Side-chain substitutions in a minibinder against an Actinomycetes DUF3846 protein

The target is a DUF3846 domain-containing protein from Actinomycetes, possibly a single domain of it: MGVQAVKIDTEGVATVVDLGENTLKGFYEHIGCQWVDVVRLDPAKGFDMWIDDEGAVLAEPVLNVVATGIARQHGFDWQPYFGTVVFAASNDEGDTIDLPEEDRERLLAISKRWQEAPAR

The starting design is an 80-residue minibinder: LSFFELIDIFFESALKSGGVSPKRFRRIQRELLREFNKRQGPDPEARRRLLDKWRARRAAQRAKFDKGNPAARRVRIPPQ

Here is the predicted structure of the unmutated complex.
Amino acid sequence: MGVQAVKIDTEGVATVVDLGENTLKGFYEHIGCQWVDVVRLDPAKGFDMWIDDEGAVLAEPVLNVVATGIARQHGFDWQPYFGTVVFAASNDEGDTIDLPEEDRERLLAISKRWQEAPAR
Amino acid sequence: LSFFELIDIFFESALKSGGVSPKRFRRIQRELLREFNKRQGPDPEARRRLLDKWRARRAAQRAKFDKGNPAARRVRIPPQ
């Protein structure tokens, strides 16, 4: 029914989420903020990262290390990101659409690396 | 080391070594936040100015590659 996306929280946990039919409402629900913004990580593919636009000015900002690292890999190496983020795809019309399976799998795999390290 | 250099070191290390223990992850988060807070200084307006610069830069990049809907991508929704 809704649009599939991948949320990565500040602990580095990636989860496939359903944004629903009203994807803007879905972004707000999963990010939990008063202002969202979009980072066009790969405009040619329509690969987007939705963020808390004011995450850096919260009273207790929580750095999203994994999201910041992913963004840096896409050339966004000039700011950090705070709070939960949601990765989603967009089409040429600007609509939010299902994140392709290969992108969902890649994001989940990155999260697994941060989660499955041996505790030693 | 600078804040961004620390991020690159930790992110690259985790990708190479197959992960980071939960304890080390939390330590990395604390260290990075500490370095970020140092960069802002004591002036609360310095953090707001930095956010404004970041927002403007994201918007400029978006406009360069946008498919004709730049205004539709930035929204403010009141709390429920």

All structures and binding effects described here are computed predictions, not measurements.

The binder lies across the target with three helices and a tail. Its first two helices cover a largely nonpolar surface that includes target Leu63, Val65, Pro80 and Trp114, and the loop between them runs beside target Arg113. The third helix presents arginines to target Asp37, Asp53 and Glu54, while the tail reaches target Leu24, Tyr28 and Trp35. This design is the first lead.

1. With F11Y and P79K, the design is more likely to bind, by the model, and becomes the current lead. In the first helix, Tyr11 keeps contact with target Trp114 but trades the patch around target Val66 and Ile70 for Arg113. In the tail, Lys79 rests against target Gln34, which the shorter proline only grazed. Either substitution could account for the gain.

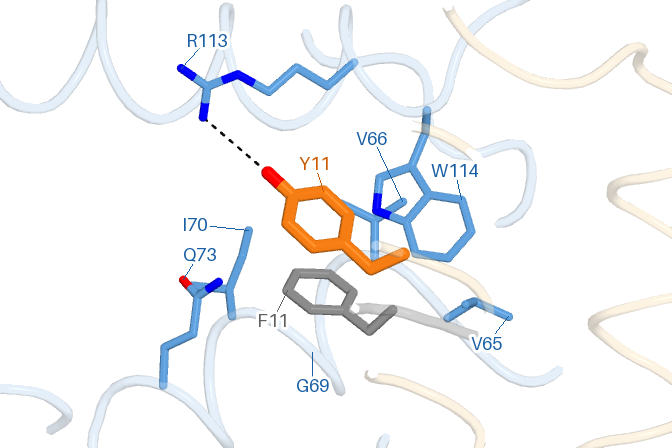
F11Y near target Gln73, Arg113 and Trp114, with the old side chain gray, the new one orange and target residues blue. The close-ups each come from a single predicted structure, whose polar contacts are dashed; only those that persist from model to model count as bonds in the text.

2. Adding G18E, V20I and V75Y makes binding more likely in the model, and all three are carried forward. Tyr75 reaches target Val38 and Trp50, where valine had no stable contact, plausibly because a ring spans farther. Ile20 stays against target Trp114, its backbone now bonding to target Gln115 and Glu116. Glu18, like the glycine, hardly meets the target.

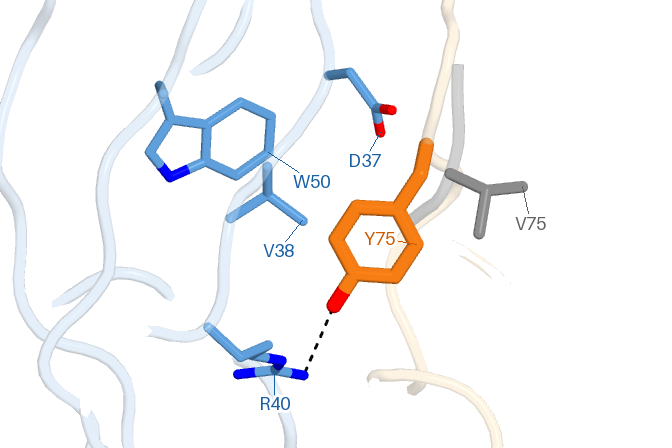
V75Y with target Val38, Arg40 and Trp50.

3. F25Y, F65Q and A72S lower the predicted likelihood of binding. In the second helix, Tyr25 adds a hydrogen bond to the backbone of target Thr10. In the third, Gln65 bonds to the backbone of target Arg40 but gives up the ring's packing against that residue, perhaps a poor exchange. Ser72 merely brushes target Glu93.

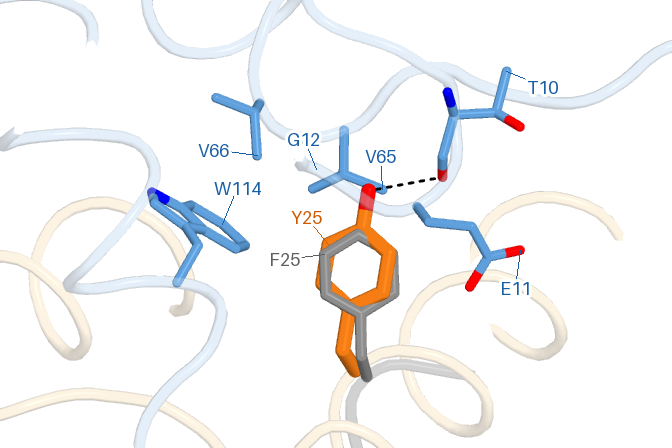
F25Y with target Thr10, Glu11, Val65 and Trp114.

4. The variant carrying F10Y, S21G and F25Y is about as likely to bind as the current lead, by the model, and is not kept. Tyr25 bonds to the backbones of target Thr10 and Val65, and flexible Gly21 gains backbone bonds to target Trp114 and Glu116. Tyr10 stays peripheral. Bonds lost from binder Tyr11, Ser17 and Ile20 may offset the gains.

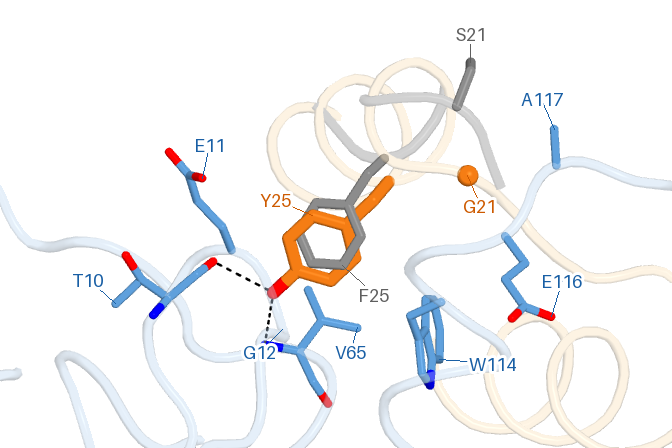
F25Y and S21G with target Thr10, Val65, Trp114 and Glu116.

5. K16S, F65Q and A72S give a design the model finds less likely to bind. Ser16 gains a backbone bond to target Arg113 as neighbouring Ser17 loses one. Gln65 again replaces packing against target Arg40 with a hydrogen bond. F65Q and A72S are common to this variant and variant 3, so neither can be blamed separately.

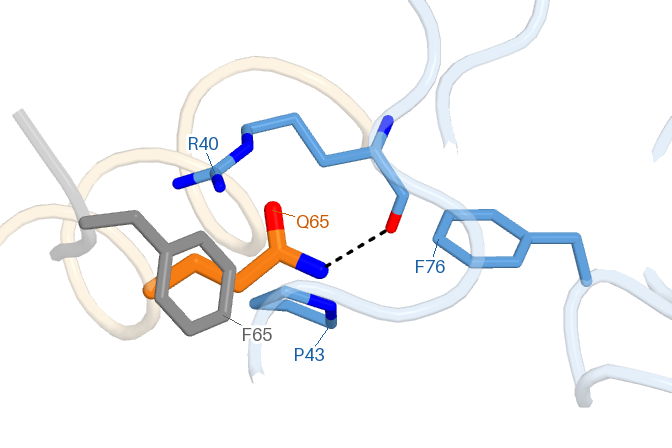
F65Q with target Arg40 and Pro43.

6. After S17R and L32I, predicted binding becomes far less likely. Ser17 hydrogen-bonded to target Arg113, whereas arginine only lies against it, bringing like charges together. Ile32, branched nearer the backbone, largely loses leucine's contact with target Leu63 and Val65. The backbone bonds from binder Ile20 to target Gln115 and Glu116 also disappear.

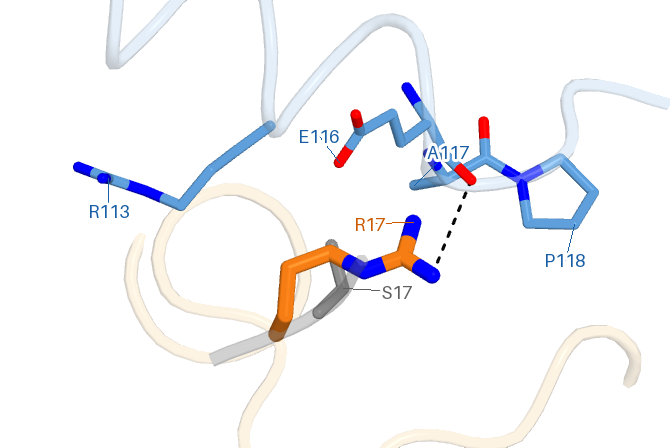
S17R with target Arg113 and Glu116.

7. R48L with R62A is much less likely to bind, by the model. Leu48 improves contact with target Val57, but Ala62 cannot form arginine's salt bridge to target Asp37. Removing two positive charges from the helix facing the acidic patch is a plausible cause.

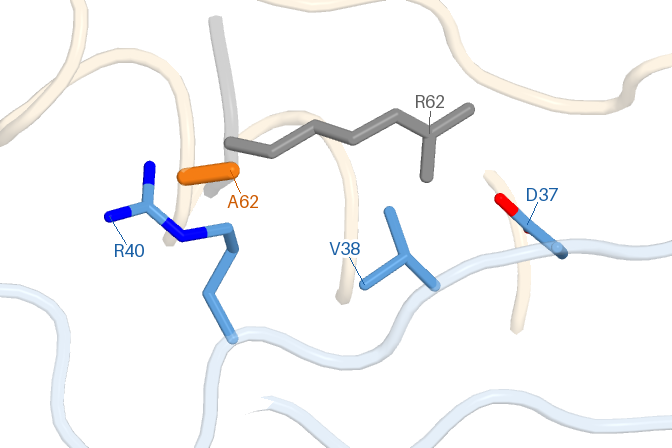
R62A with target Asp37 and Arg40.

8. I7T, F36M and R76Y make binding far less likely by the model, which cannot place this variant reliably. Its contacts are therefore unknown. In the current lead, Ile7 meets target Val65, Thr68 and Arg72, Phe36 covers target Pro80 and Phe82, and Arg76 forms a salt bridge with target Asp53. Three separate anchors change at once.

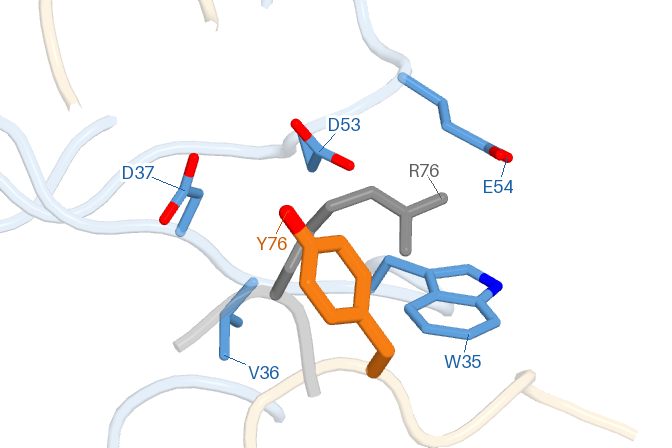
R76Y, overlaid on the earlier design's pose, with target Trp35 and Asp53.

9. For Y11W, F25R and Q61L, the modelled chance of binding falls steeply. Trp11 contacts more of the target but loses tyrosine's hydrogen bond to target Gln73. Arg25 gains hydrogen bonds yet leaves target Thr10 and Val65, a site that may prefer a ring to a charge. Leu61 adds target Trp78 to its contact with Phe76. Broader contact need not mean a better fit.

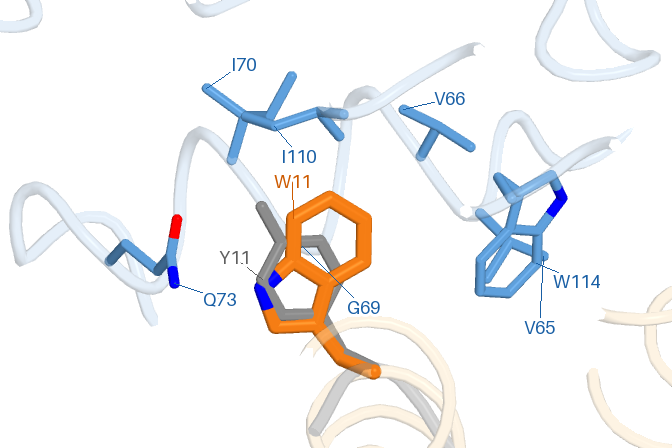
Y11W with target Val66, Ile70, Gln73 and Trp114.

10. The combination F3L, F25Y and Q61E is far less likely to bind in the model. Leu3 scarcely reaches target Leu63 and Pro80, which phenylalanine covered. Glu61 stays against target Phe76 but adds negative charge to the arginine-rich helix. Since Tyr25, again bonded to target Thr10, appeared in variant 4 without a net penalty, the other two are likelier causes.

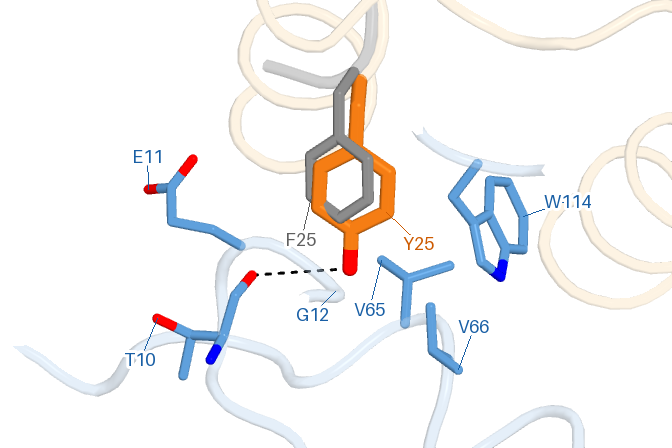
F25Y with target Thr10, Glu11, Val66 and Trp114.

11. Pairing F25Y with A72I sharply reduces the predicted likelihood of binding. Tyr25 makes its usual bond to target Thr10, while Ile72 only skims target Glu93 and Gly94. A bulky nonpolar group may suit this polar loop poorly, although the contacts do not explain so large a drop.

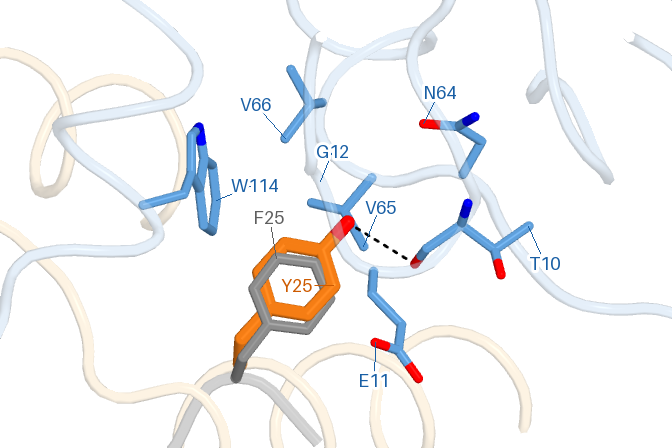
F25Y with target Thr10, Val65, Val66 and Trp114.

12. With S21G and P44L, the model judges binding much less likely. Both residues gain contacts, Gly21 with the backbone of target Glu116 and Leu44 with target Val57, though binder Ser17 and Ile20 each lose a bond. Introducing glycine and removing proline could loosen the binder, an inference the contacts cannot confirm.

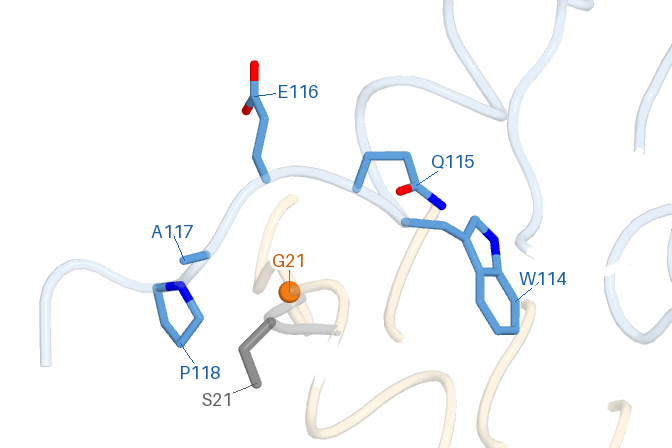
S21G with target Trp114, Gln115 and Glu116.

13. A14L and I20E leave the design far less likely to bind, by the model. Leu14 meets target Trp114 as alanine did. Glu20 almost loses that ring, along with the backbone bonds to target Gln115 and Glu116. A carboxylate is probably a poor replacement for isoleucine beside an aromatic surface.

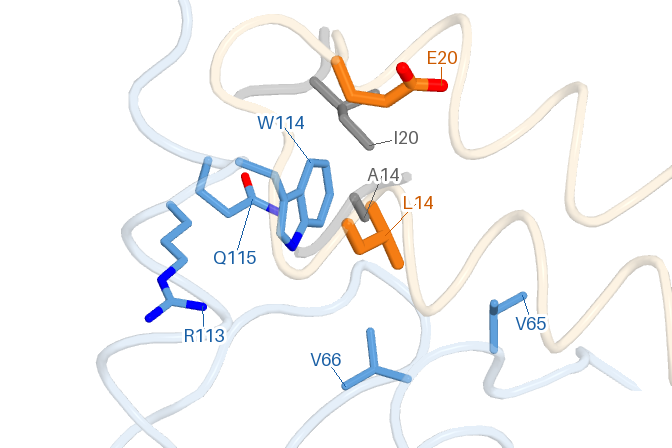
I20E and A14L with target Arg113, Trp114 and Gln115.

14. L15M, F25Y and A72S yield a design more likely to bind, by the model, and it becomes the current lead. Flexible Met15 keeps leucine's contact with target Ile110 and extends to Arg113. Tyr25 retains the ring's packing while bonding to target Thr10. Ser72 makes little contact, but neighbouring Arg73 gains bonds to target Ser90 and Asn91. Variant 3 differs only in having Leu15 and Gln65, suggesting that Met15, Phe65 or both matter.

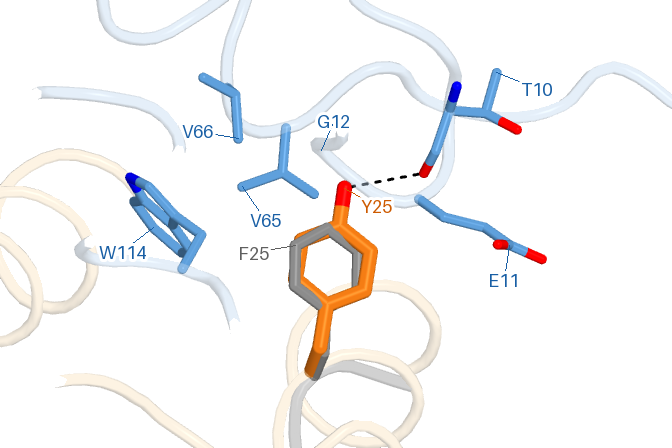
F25Y with target Thr10, Glu11, Val65 and Trp114.

15. Predicted binding is much less likely with M15A, R74K and I77F. Ala15 is too short to reach target Ile110. In the tail, Phe77 loses isoleucine's contact with target Trp50 and its backbone bond to target Val36, suggesting that the ring fits poorly. Lys74 is marginal, as the arginine was.

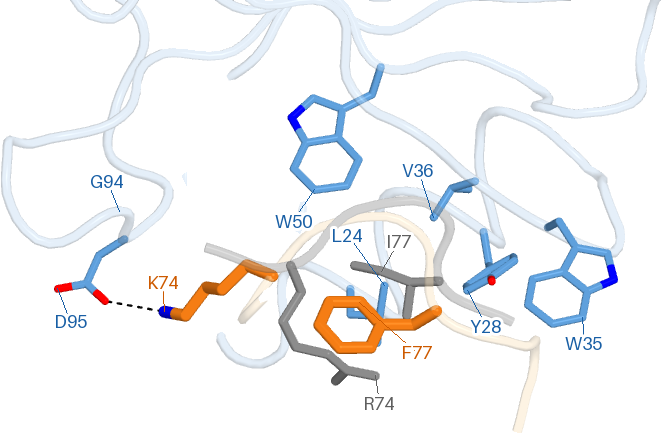
I77F and R74K with target Leu24, Val36, Trp50 and Gly94.

16. The M15D and E18W variant is also far less likely to bind in the model. Asp15 abandons target Ile110 and forms no salt bridge with target Arg113, consistent with this position needing nonpolar reach. Trp18 gains contact with target Ala117, but binder Ser17 loses its bonds to target Arg113.

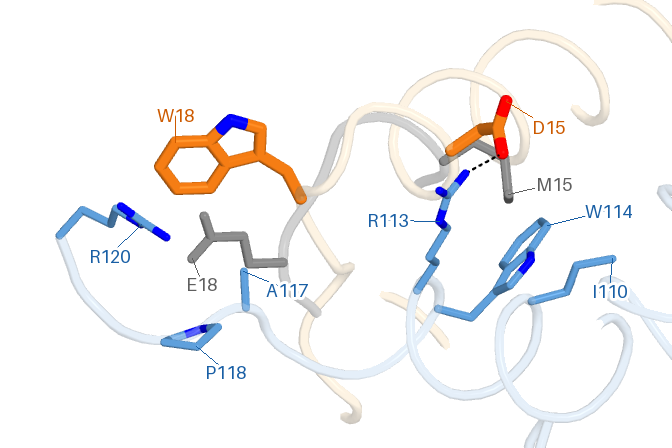
E18W and M15D with target Ile110, Arg113 and Ala117.

17. I20V together with L51A greatly lowers the modelled likelihood of binding. Val20 still meets target Trp114, but its backbone bonds there instead of to Gln115 and Glu116. Ala51 nearly loses target Val57. Both substitutions shorten nonpolar side chains, and their effects cannot be separated.

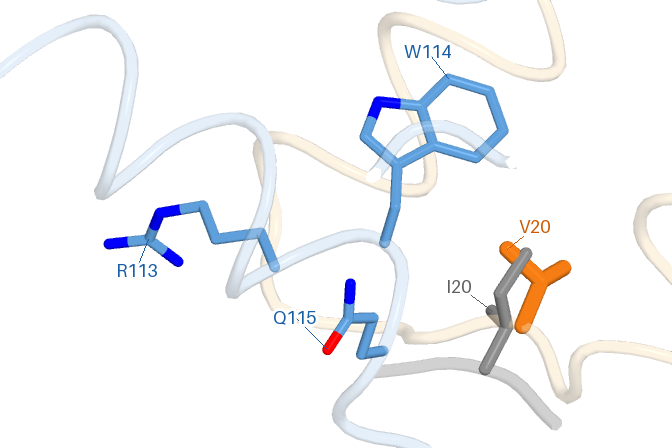
I20V with target Trp114 and Gln115.

18. D8E, R55Q and R58E make the design far less likely to bind, by the model. Glu8 preserves the salt bridge to target Arg72. Gln55 replaces salt bridges to target Asp53 and Glu54 with a hydrogen bond to Asp53. Glu58 loses arginine's bridges to target Asp37 and Asp53 and sets a negative charge near Asp37, making poor charge matching the likely explanation.

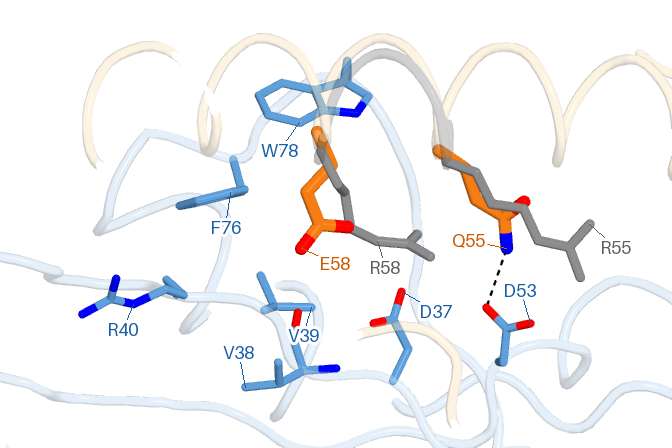
R58E and R55Q with target Asp37, Asp53 and Trp78.

The best design overall is variant 14, which carries F11Y, L15M, G18E, V20I, F25Y, A72S, V75Y and P79K. It is far more likely to bind than the starting design, by the model, and its interface is predicted with confidence.

Its sequence is: LSFFELIDIFYESAMKSEGISPKRYRRIQRELLREFNKRQGPDPEARRRLLDKWRARRAAQRAKFDKGNPASRRYRIPKQ

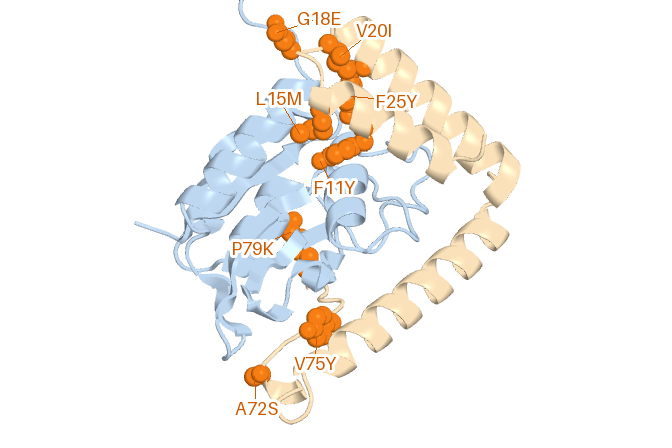
The final complex, with the target pale blue, the binder pale orange and side chains that differ from the start as orange spheres.

Because substitutions came in groups, the preferences at individual positions remain inferences. The predictions favor nonpolar cover of target Leu63, Val65, Pro80 and Phe82 by binder Phe3, Leu32 and Phe36. Around target Ile110, Arg113 and Trp114, they favor Tyr11, a long nonpolar residue at binder position 15, hydrogen-bonding Ser17, Ile20 and a ring at position 25.

On the third helix, they favor arginines at 55, 58 and 62 facing target Asp37, Asp53 and Glu54, with Leu51 against target Val57 and Phe65 against target Pro43. In the tail, they favor Tyr75 beside target Val38, Arg76 paired with target Asp53, Ile77 against target Leu24 and Trp50, and Lys79 along target Gln34. They disfavor shortening the nonpolar anchors, placing charges at binder positions 15, 20 or 25, and neutralizing or reversing the charges that face the acidic patch.